The target is the prophage CP4-57 integrase from Haemophilus.

Target sequence: MARDFSKKFTDSYIHGIKPTDKEQLFSDRDNLYLLVKPTGAKIWRFIYTHPTTKKRIKKSFGNYPSIPLAFARDKARIWRGLLAQNIDPAEEECMQQEEKRRNL

Starting nanobody, numbered sequentially along the chain: QLQLVESGGGLVQPGGSLRLSCEASGFTFSRYYMGWYRQAPGKQRELVAFISPDGDTTYADSVKGRFTISRDNAKNTVYLQMNSLRPEDTAIYYCAALSVRSPGLDMYWGKGTPVTVSS

The predicted pose of the binder on its target:
């Protein structure tokens, strides 16, 4: 297999991560992380600096493997694109959720 | 409104096959990730198979090589072909829809279709 510096995670890699007595945080790309709790729970996190308040924000994208790697990466890419436009992706998503309820 | 309607479940003997269907309405089907999840009695709901808008698939290890997810965007339908069924595949199978643009983790669920694998 050729080396791929742009892809840190595979399903085999994530499956092989064993819990310890402390939380572990593993980085992927596009501000995407995997939090591994002592319980064994594997949680997708998107960690970013709020574009206005400059506070560090941590948002959950759900649990692995229930939410697959490809989905988490696509969402992270979209969110990072919004950050590049100085848009808080969490606030943008919330406003769109209220608009979309009638159409879903 | 978004609706997902599963069908194709039933009782089948070990080694048998079933094909589940999930017909979607009320949204732009071709833009959604679609998935099959299952929940056995006393257990948590777990991912079985997931398919992207572009057709890329993901499978739980326990079903790889036996189950195939597919989608037909013209019919707004996602399928799960289940071959070589085992008693541990017994569960209620749920269709799910998820968009990368959905707020938070809004997974849209069908009502489920029961599958029982027993002699």
């Amino acid at each position: 297999m050729a080396r791929d510096f742009s892809k840190k995670f595979t399903d085999s890699y994530i499956h092989g991560i064993k819990p310890t007595d402390k939380e572990q945080l593993f980085s992927d790309r596009d501000n995407l992380y995997l939090l591994v709790k002592p319980t064994g729970a594997k949680i997708w996190r998107f960690i970013y600096t709020h574009p206005t308040t400059k506070k560090r924000i941590k948002k959950s994208f759900g649990n692995y493997p229930s939410i697959p790697l490809a989905f988490a990466r696509d969402k992270a890419r979209i969110w990072r694109g919004l950050l590049a436009q100085n848009i808080d992706p969490a606030e943008e998503e919330c406003m769109q959720q209220e608009e979309k309820r009638r159409n879903l | 409104q978004l609706q997902l309607v599963e069908s194709g479940g039933g009782l089948v003997q070990p080694g048998g096959s079933l094909r589940l269907s999930c017909e979607a309405s009320g949204f732009t089907f071709s833009r959604y990730y679609m998935g099959w999840y299952r929940q056995a009695p006393g257990k948590q709901r777990e991912l079985v198979a997931f398919i992207s808008p572009d057709g890329d698939t993901t499978y739980a290890d326990s079903v790889k090589g036996r189950f195939t997810i597919s989608r037909d965007n013209a019919k707004n339908t996602v399928y799960l072909q289940m071959n070589s069924l085992r008693p541990e595949d017994t569960a209620i199978y749920y269709c799910a829809a998820l968009s990368v643009r959905s707020p938070g983790l809004d997974m849209y669920w069908g009502k489920g279709t029961p599958v029982t694998v027993s002699s």

All structures and binding effects described here were predicted by computation, and none was measured.

## Variant 1

Binder leucine 105 was changed to threonine and aspartate 106 to tyrosine. The leucine had rested on the target's Phe61, Gly62 and Ile67, and the aspartate had grazed Gln97. Predicted affinity hardly moved, so the starting design remained the parent. Thr105 hydrogen-bonded to the target's Lys75 and Phe61 backbone, while Tyr106 found no steady partner.

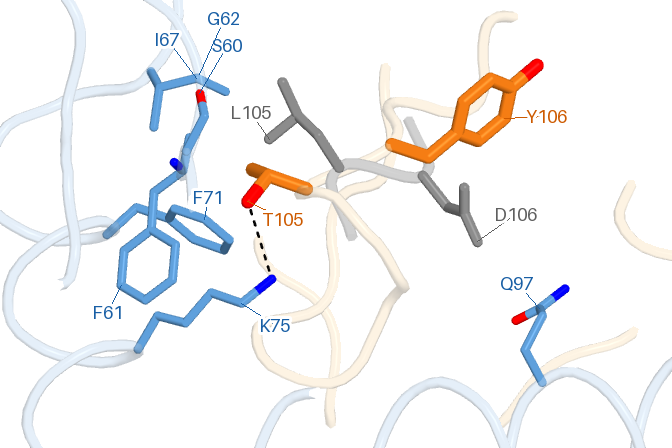
Leucine 105 to threonine and aspartate 106 to tyrosine near Phe61, Lys75 and Gln97, with old side chains gray, new ones orange and target residues blue. These views use one predicted model apiece and draw its polar contacts as dashes; the description keeps to bonds found in a majority of the models.

## Variant 2

Glycine 104 went to glutamate and aspartate 106 to serine. The glycine backbone had hydrogen-bonded to the target's Lys75 and Glu93, with the aspartate near Gln97. The variant was predicted to bind about as well and was set aside. Neither new residue held a contact, but binder Val100 and Leu105 engaged Lys75, perhaps compensating.

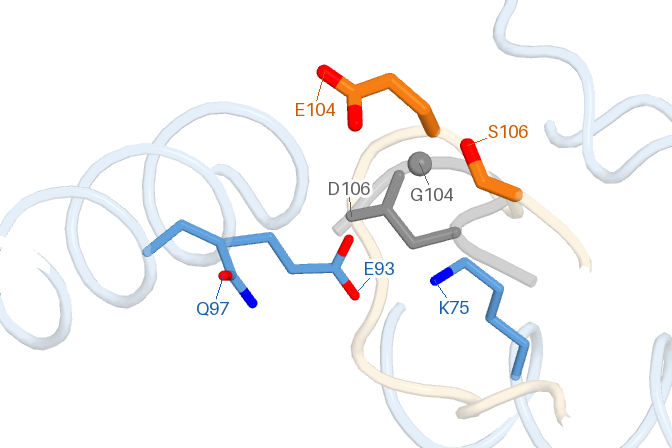
Glycine 104 to glutamate and aspartate 106 to serine, with target Lys75, Glu93 and Gln97.

## Variant 3

Threonine 58, which skimmed the target's Pro68, went to leucine, and leucine 105, lying against target Phe61, Gly62 and Ile67, to tryptophan. Predicted affinity fell. No reliable pose emerged, so contacts could not explain the loss.

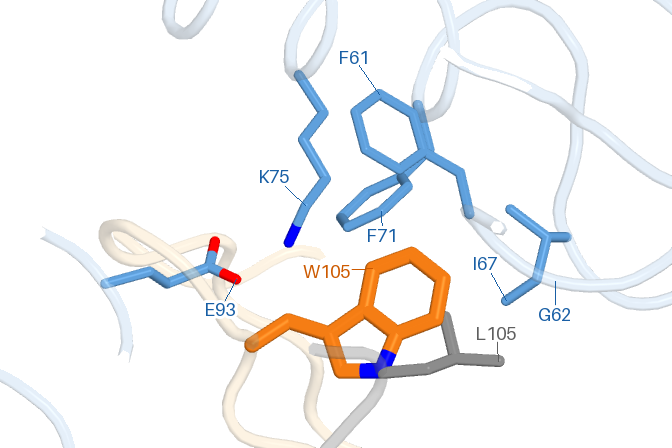
Leucine 105 to tryptophan, laid onto the parent's pose beside target Phe61, Ile67 and Phe71.

## Variant 4

Tyrosine 33 was changed to leucine and serine 99 to arginine. The tyrosine had packed against the target's Phe71 and Asp74 and hydrogen-bonded to the latter, while the serine had brushed Phe71. This variant was expected to be a far weaker binder. It had no dependable pose, and losing the tyrosine's contacts was only one plausible cause.

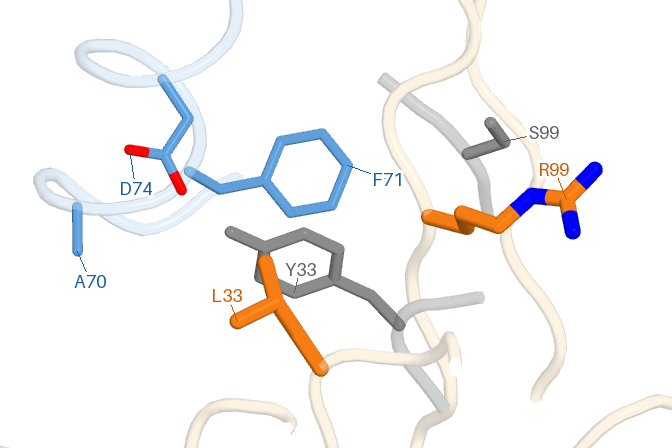
Tyrosine 33 to leucine and serine 99 to arginine, with target Ala70, Phe71 and Asp74.

## Variant 5

Glycine 26, which had no steady contact, went to tyrosine, and arginine 101, loosely touching the target's Ile78, Glu93 and Gln96, to tryptophan. Predicted affinity rose, and this became the parent. Tyr26 stayed unengaged, whereas Trp101 settled against target Ile78, Leu82, Glu92, Glu93 and Gln96. Its broad ring probably suited the nonpolar side chains and the carbon stems of the polar ones on these helices.

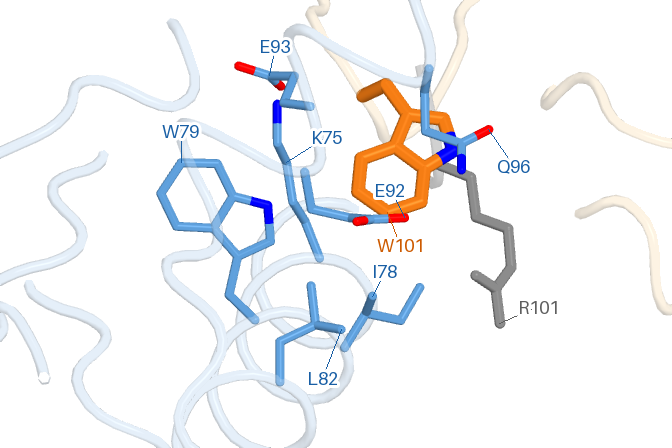
Arginine 101 to tryptophan among target Ile78, Leu82, Glu92, Glu93 and Gln96.

## Variant 6

Threonine 58 went to isoleucine, leucine 98 to phenylalanine and aspartate 106 to tryptophan. The threonine had grazed the target's Pro68 and Ala70, the leucine had pressed on Phe71, and the aspartate had been free. The variant was predicted to bind worse. Phe98 still met Phe71, but binder Val100 lost its backbone bond to target Lys75, and Trp101 left Glu93. The added bulk may have displaced CDR3, the third binding loop.

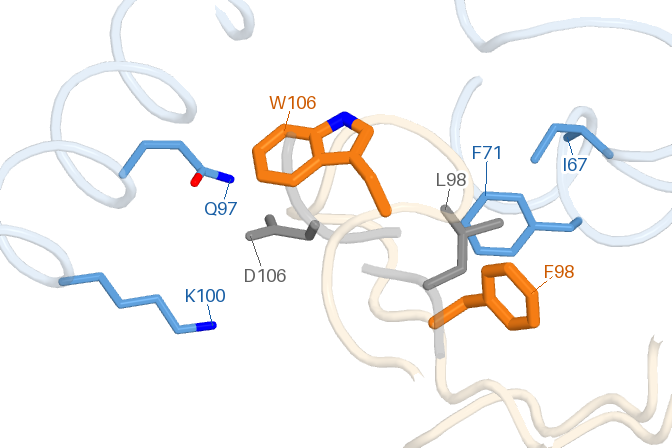
Leucine 98 to phenylalanine and aspartate 106 to tryptophan, with target Phe71 and Gln97.

## Variant 7

Leucine 105, which held no steady contact in this parent, was changed to asparagine. The variant was expected to be a stronger binder and was carried forward. Asn105 hydrogen-bonded to the target's Phe61 backbone and Lys75, packing against both and Phe71. A small polar group apparently anchored an idle position. Threonine had made similar bonds without benefit, but it came with a second change and replaced a leucine that was still engaged.

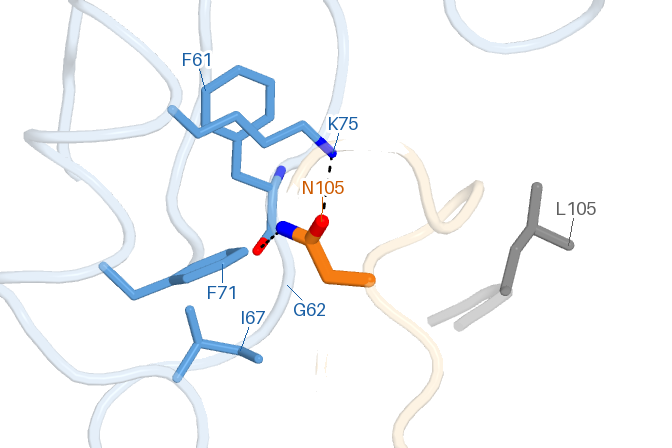
Leucine 105 to asparagine near target Phe61, Phe71 and Lys75, with the old binder laid onto the new pose.

## Variant 8

Tryptophan 101, spread across the target's Ile78, Leu82, Glu92, Glu93 and Gln96, went to leucine. Predicted affinity fell sharply. Leu101 only skimmed Ile78 and Gln96, and contacts elsewhere also went. Hydrophobicity alone seemed insufficient without the ring's reach.

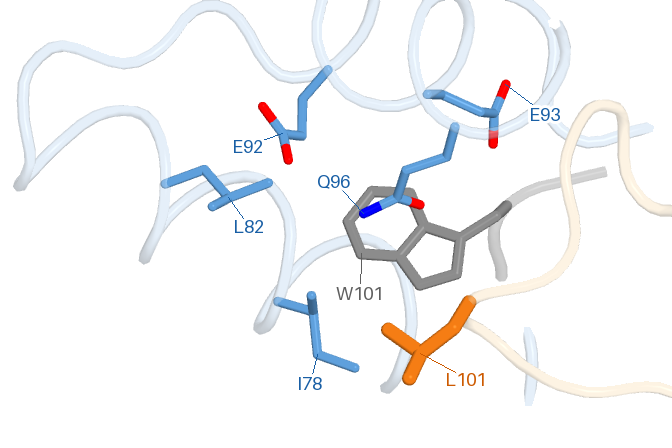
Tryptophan 101 to leucine, with target Ile78, Leu82 and Gln96.

## Variant 9

Tyrosine 32 went to leucine and tyrosine 33 to phenylalanine. They had hydrogen-bonded to the target's Lys100 and Asp74, respectively. The variant was predicted to bind worse. Phe33 preserved the ring packing, but both bonds vanished, and binder Asp54 sat close to the like-charged Asp74. Either hydroxyl could have mattered.

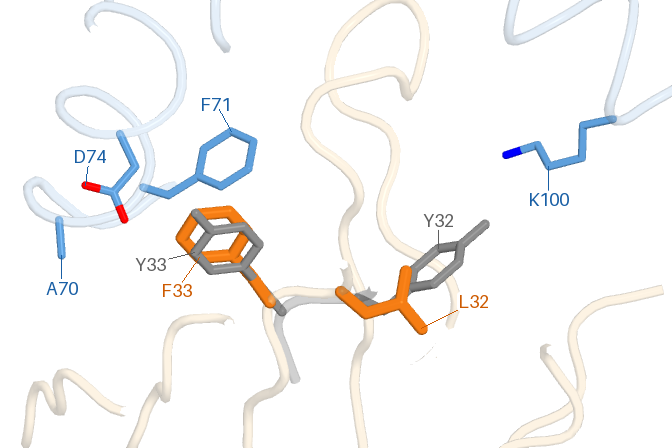
Tyrosine 32 to leucine and tyrosine 33 to phenylalanine, with target Phe71, Asp74 and Lys100.

## Variant 10

Tyrosine 33, bonded to the target's Asp74, and asparagine 105, bonded to its Phe61 and Lys75, were each changed to phenylalanine. Predicted affinity dropped steeply. Both rings packed, Phe105 against target Ser60, Phe61, Phe71 and Lys75, but that apparently could not replace the lost hydrogen bonds.

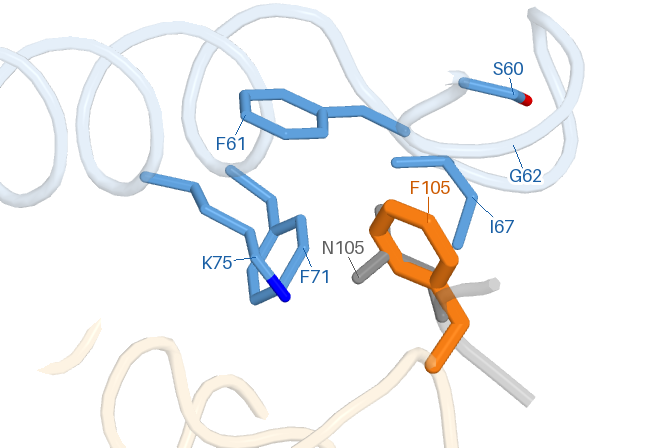
Asparagine 105 to phenylalanine, with target Ser60, Phe61, Phe71 and Lys75.

## Variant 11

Serine 52 went to threonine, proline 53 to lysine and valine 100 to proline. Only the valine had held steady contacts, with the target's Phe71, Lys75 and Ile78. This was expected to be a weaker binder. Pro100 kept the packing but lost the backbone bond to Lys75, and binder Trp101 slipped off target Leu82 and Glu92. Proline's rigid backbone may have reshaped the loop.

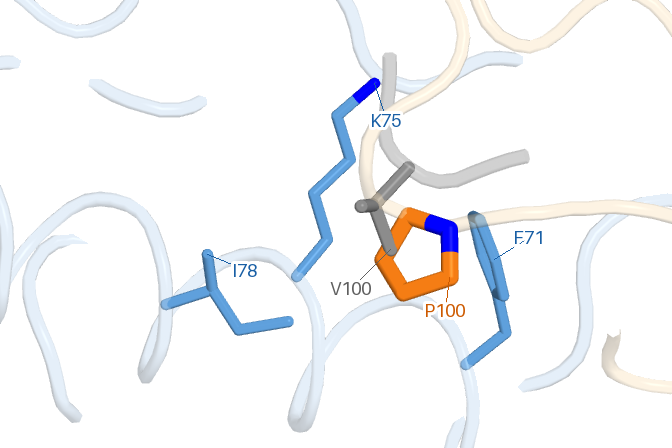
Valine 100 to proline, with target Phe71, Lys75 and Ile78.

## Variant 12

Methionine 107, in light contact with the target's Ser66 and Ile67, was changed to threonine. Predicted affinity was essentially unchanged, and the parent was retained. Thr107 touched the same pair just as lightly, suggesting a tolerant position at the rim.

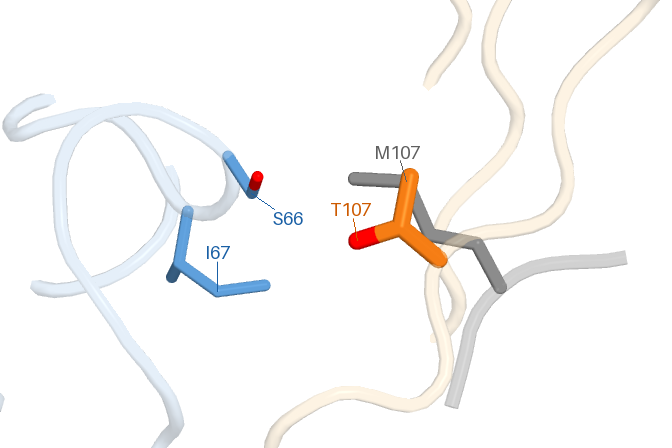
Methionine 107 to threonine, with target Ser66 and Ile67.

## Variant 13

Tyrosine 26 went back to glycine, serine 52 to threonine and valine 100 to isoleucine. The tyrosine had brushed the target's Leu104, the serine had been free, and the valine had sat on target Phe71, Lys75 and Ile78. The variant was predicted to bind better and became the parent. Ile100 kept valine's contacts, Thr52 grazed target Ala70 and Asp74, and binder Ser102 gained a backbone bond to Lys75. Isoleucine may have filled the site more fully, though no change was isolated.

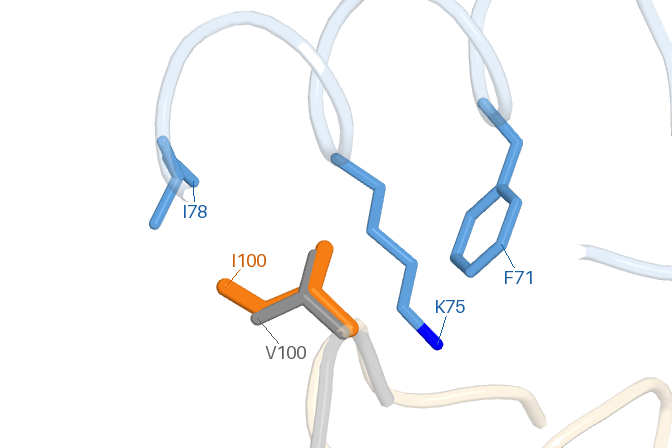
Valine 100 to isoleucine, with target Phe71, Lys75 and Ile78.

## Variant 14

Phenylalanine 50, covering the target's Pro68 and Phe71, went to isoleucine, and proline 103, against target Gln97, to lysine. Predicted affinity fell. Lys103 reached both Glu93 and Gln97 on the target, but Ile50 no longer met Phe71. Losing that aromatic contact was the likelier cause.

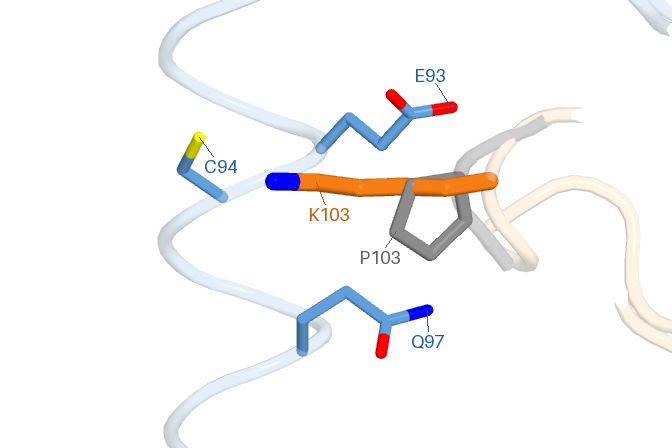
Proline 103 to lysine, with target Glu93, Cys94 and Gln97.

## Variant 15

Tryptophan 101, still on the target's helical patch around Ile78 and Leu82, was changed to histidine. The variant was predicted to bind worse. His101 made only glancing contact with target Glu93, Gln96 and Gln97, its ring presumably too small and polar to cover the patch.

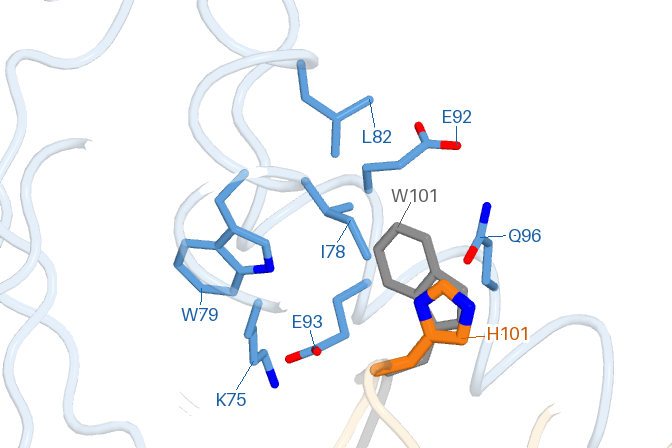
Tryptophan 101 to histidine, with target Ile78, Leu82, Glu93 and Gln96.

## Variant 16

Tyrosine 32 went to alanine, phenylalanine 50 to asparagine and tryptophan 101 to leucine. On the target, the first had grazed Lys100, the second had covered Pro68 and Phe71, and the third had spanned the Leu82 patch. A much weaker binder was expected. No trustworthy pose was obtained, although leucine at 101 had already been costly by itself.

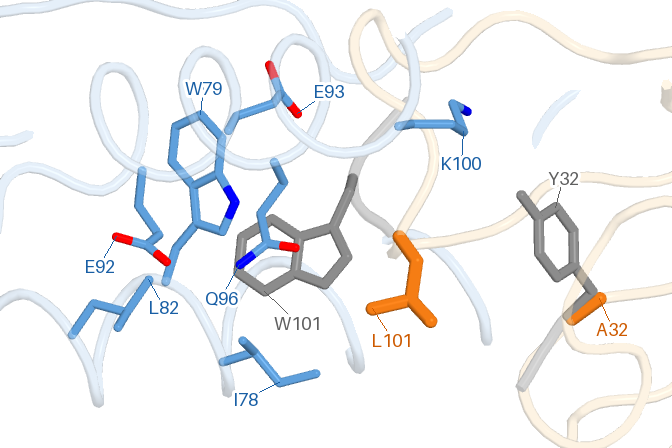
Tryptophan 101 to leucine and tyrosine 32 to alanine, laid onto the parent's pose near target Ile78, Leu82 and Lys100.

## Variant 17

Phenylalanine 50 went to tryptophan, isoleucine 100 to methionine and serine 102 to threonine. The first two had shared the target's Phe71, and the serine backbone had bonded to its Lys75. The variant was predicted to bind far worse. Trp50 retained its partners, but Met100 traded Phe71 for target Asp74, and Thr102 lost the bond. Together these suggested a poorer fit along the helix, with no single change clearly responsible.

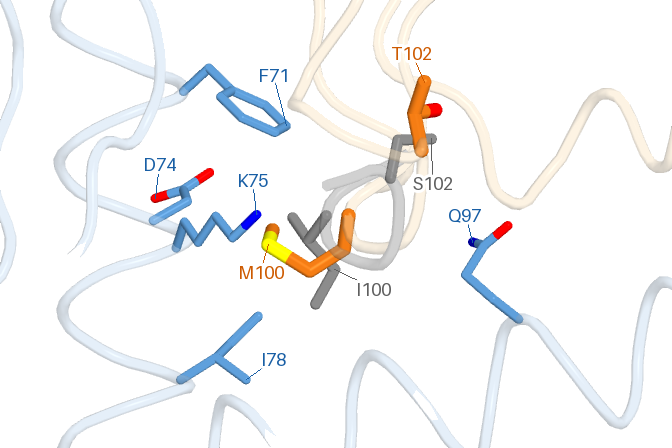
Isoleucine 100 to methionine and serine 102 to threonine, with target Phe71, Asp74 and Lys75.

## Variant 18

Tyrosine 32, just touching the target's Lys100, went to glutamate, and proline 103, resting on target Gln97, to glutamine. Predicted affinity rose, and both changes were kept. Gln103 packed against target Glu93 and Gln97 and hydrogen-bonded to Gln97, as did the backbone of binder Trp101. These bonds probably helped, though Glu32, despite scant contact, may also have attracted Lys100.

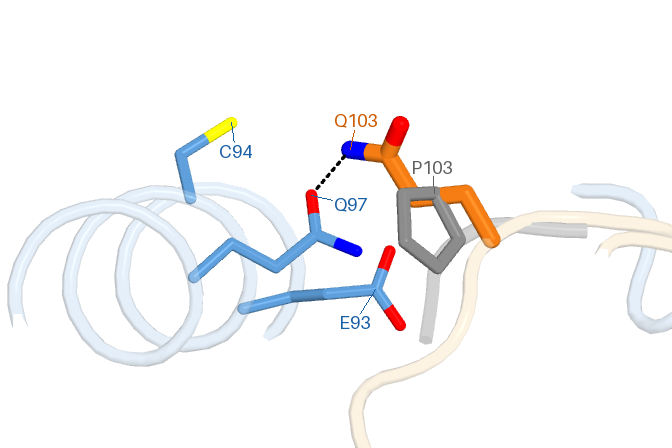
Proline 103 to glutamine, with target Glu93, Cys94 and Gln97.

## What the predictions favored

Variant 18 was the best overall and was predicted to bind far better than the start, with a confidently modelled interface. It differed from the start by Glu32, Thr52, Ile100, Trp101, Gln103 and Asn105.

Final sequence: QLQLVESGGGLVQPGGSLRLSCEASGFTFSREYMGWYRQAPGKQRELVAFITPDGDTTYADSVKGRFTISRDNAKNTVYLQMNSLRPEDTAIYYCAALSIWSQGNDMYWGKGTPVTVSS

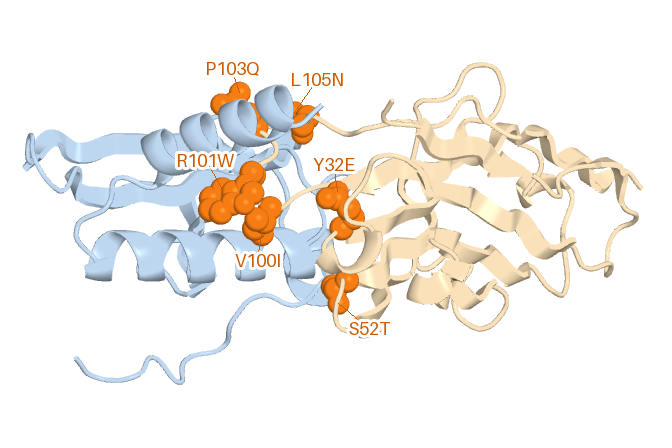
The final complex, with the target pale blue, the binder pale orange and side chains that differ from the start as orange spheres.

The predictions favored surrounding the target's Phe71 with aromatic rings at binder positions 33 and 50 and branched aliphatic side chains at 98 and 100, with Tyr33 also bonding to target Asp74. Framework residues Tyr37 and Leu47 met the target's Ser66 and Pro68.

The clearest preferences, each tested alone, were tryptophan at 101 for the helical patch and asparagine at 105, which finally bonded to target Asn63. Glutamine at 103 and a loop backbone able to bond to target Lys75 also accompanied better predicted binding.

The predictions argued against shrinking residue 101. Less certainly, since these changes came in combinations, they also disfavored removing the hydroxyl at 33 or the ring at 50, placing large aromatics at 105, and putting proline or methionine at 100.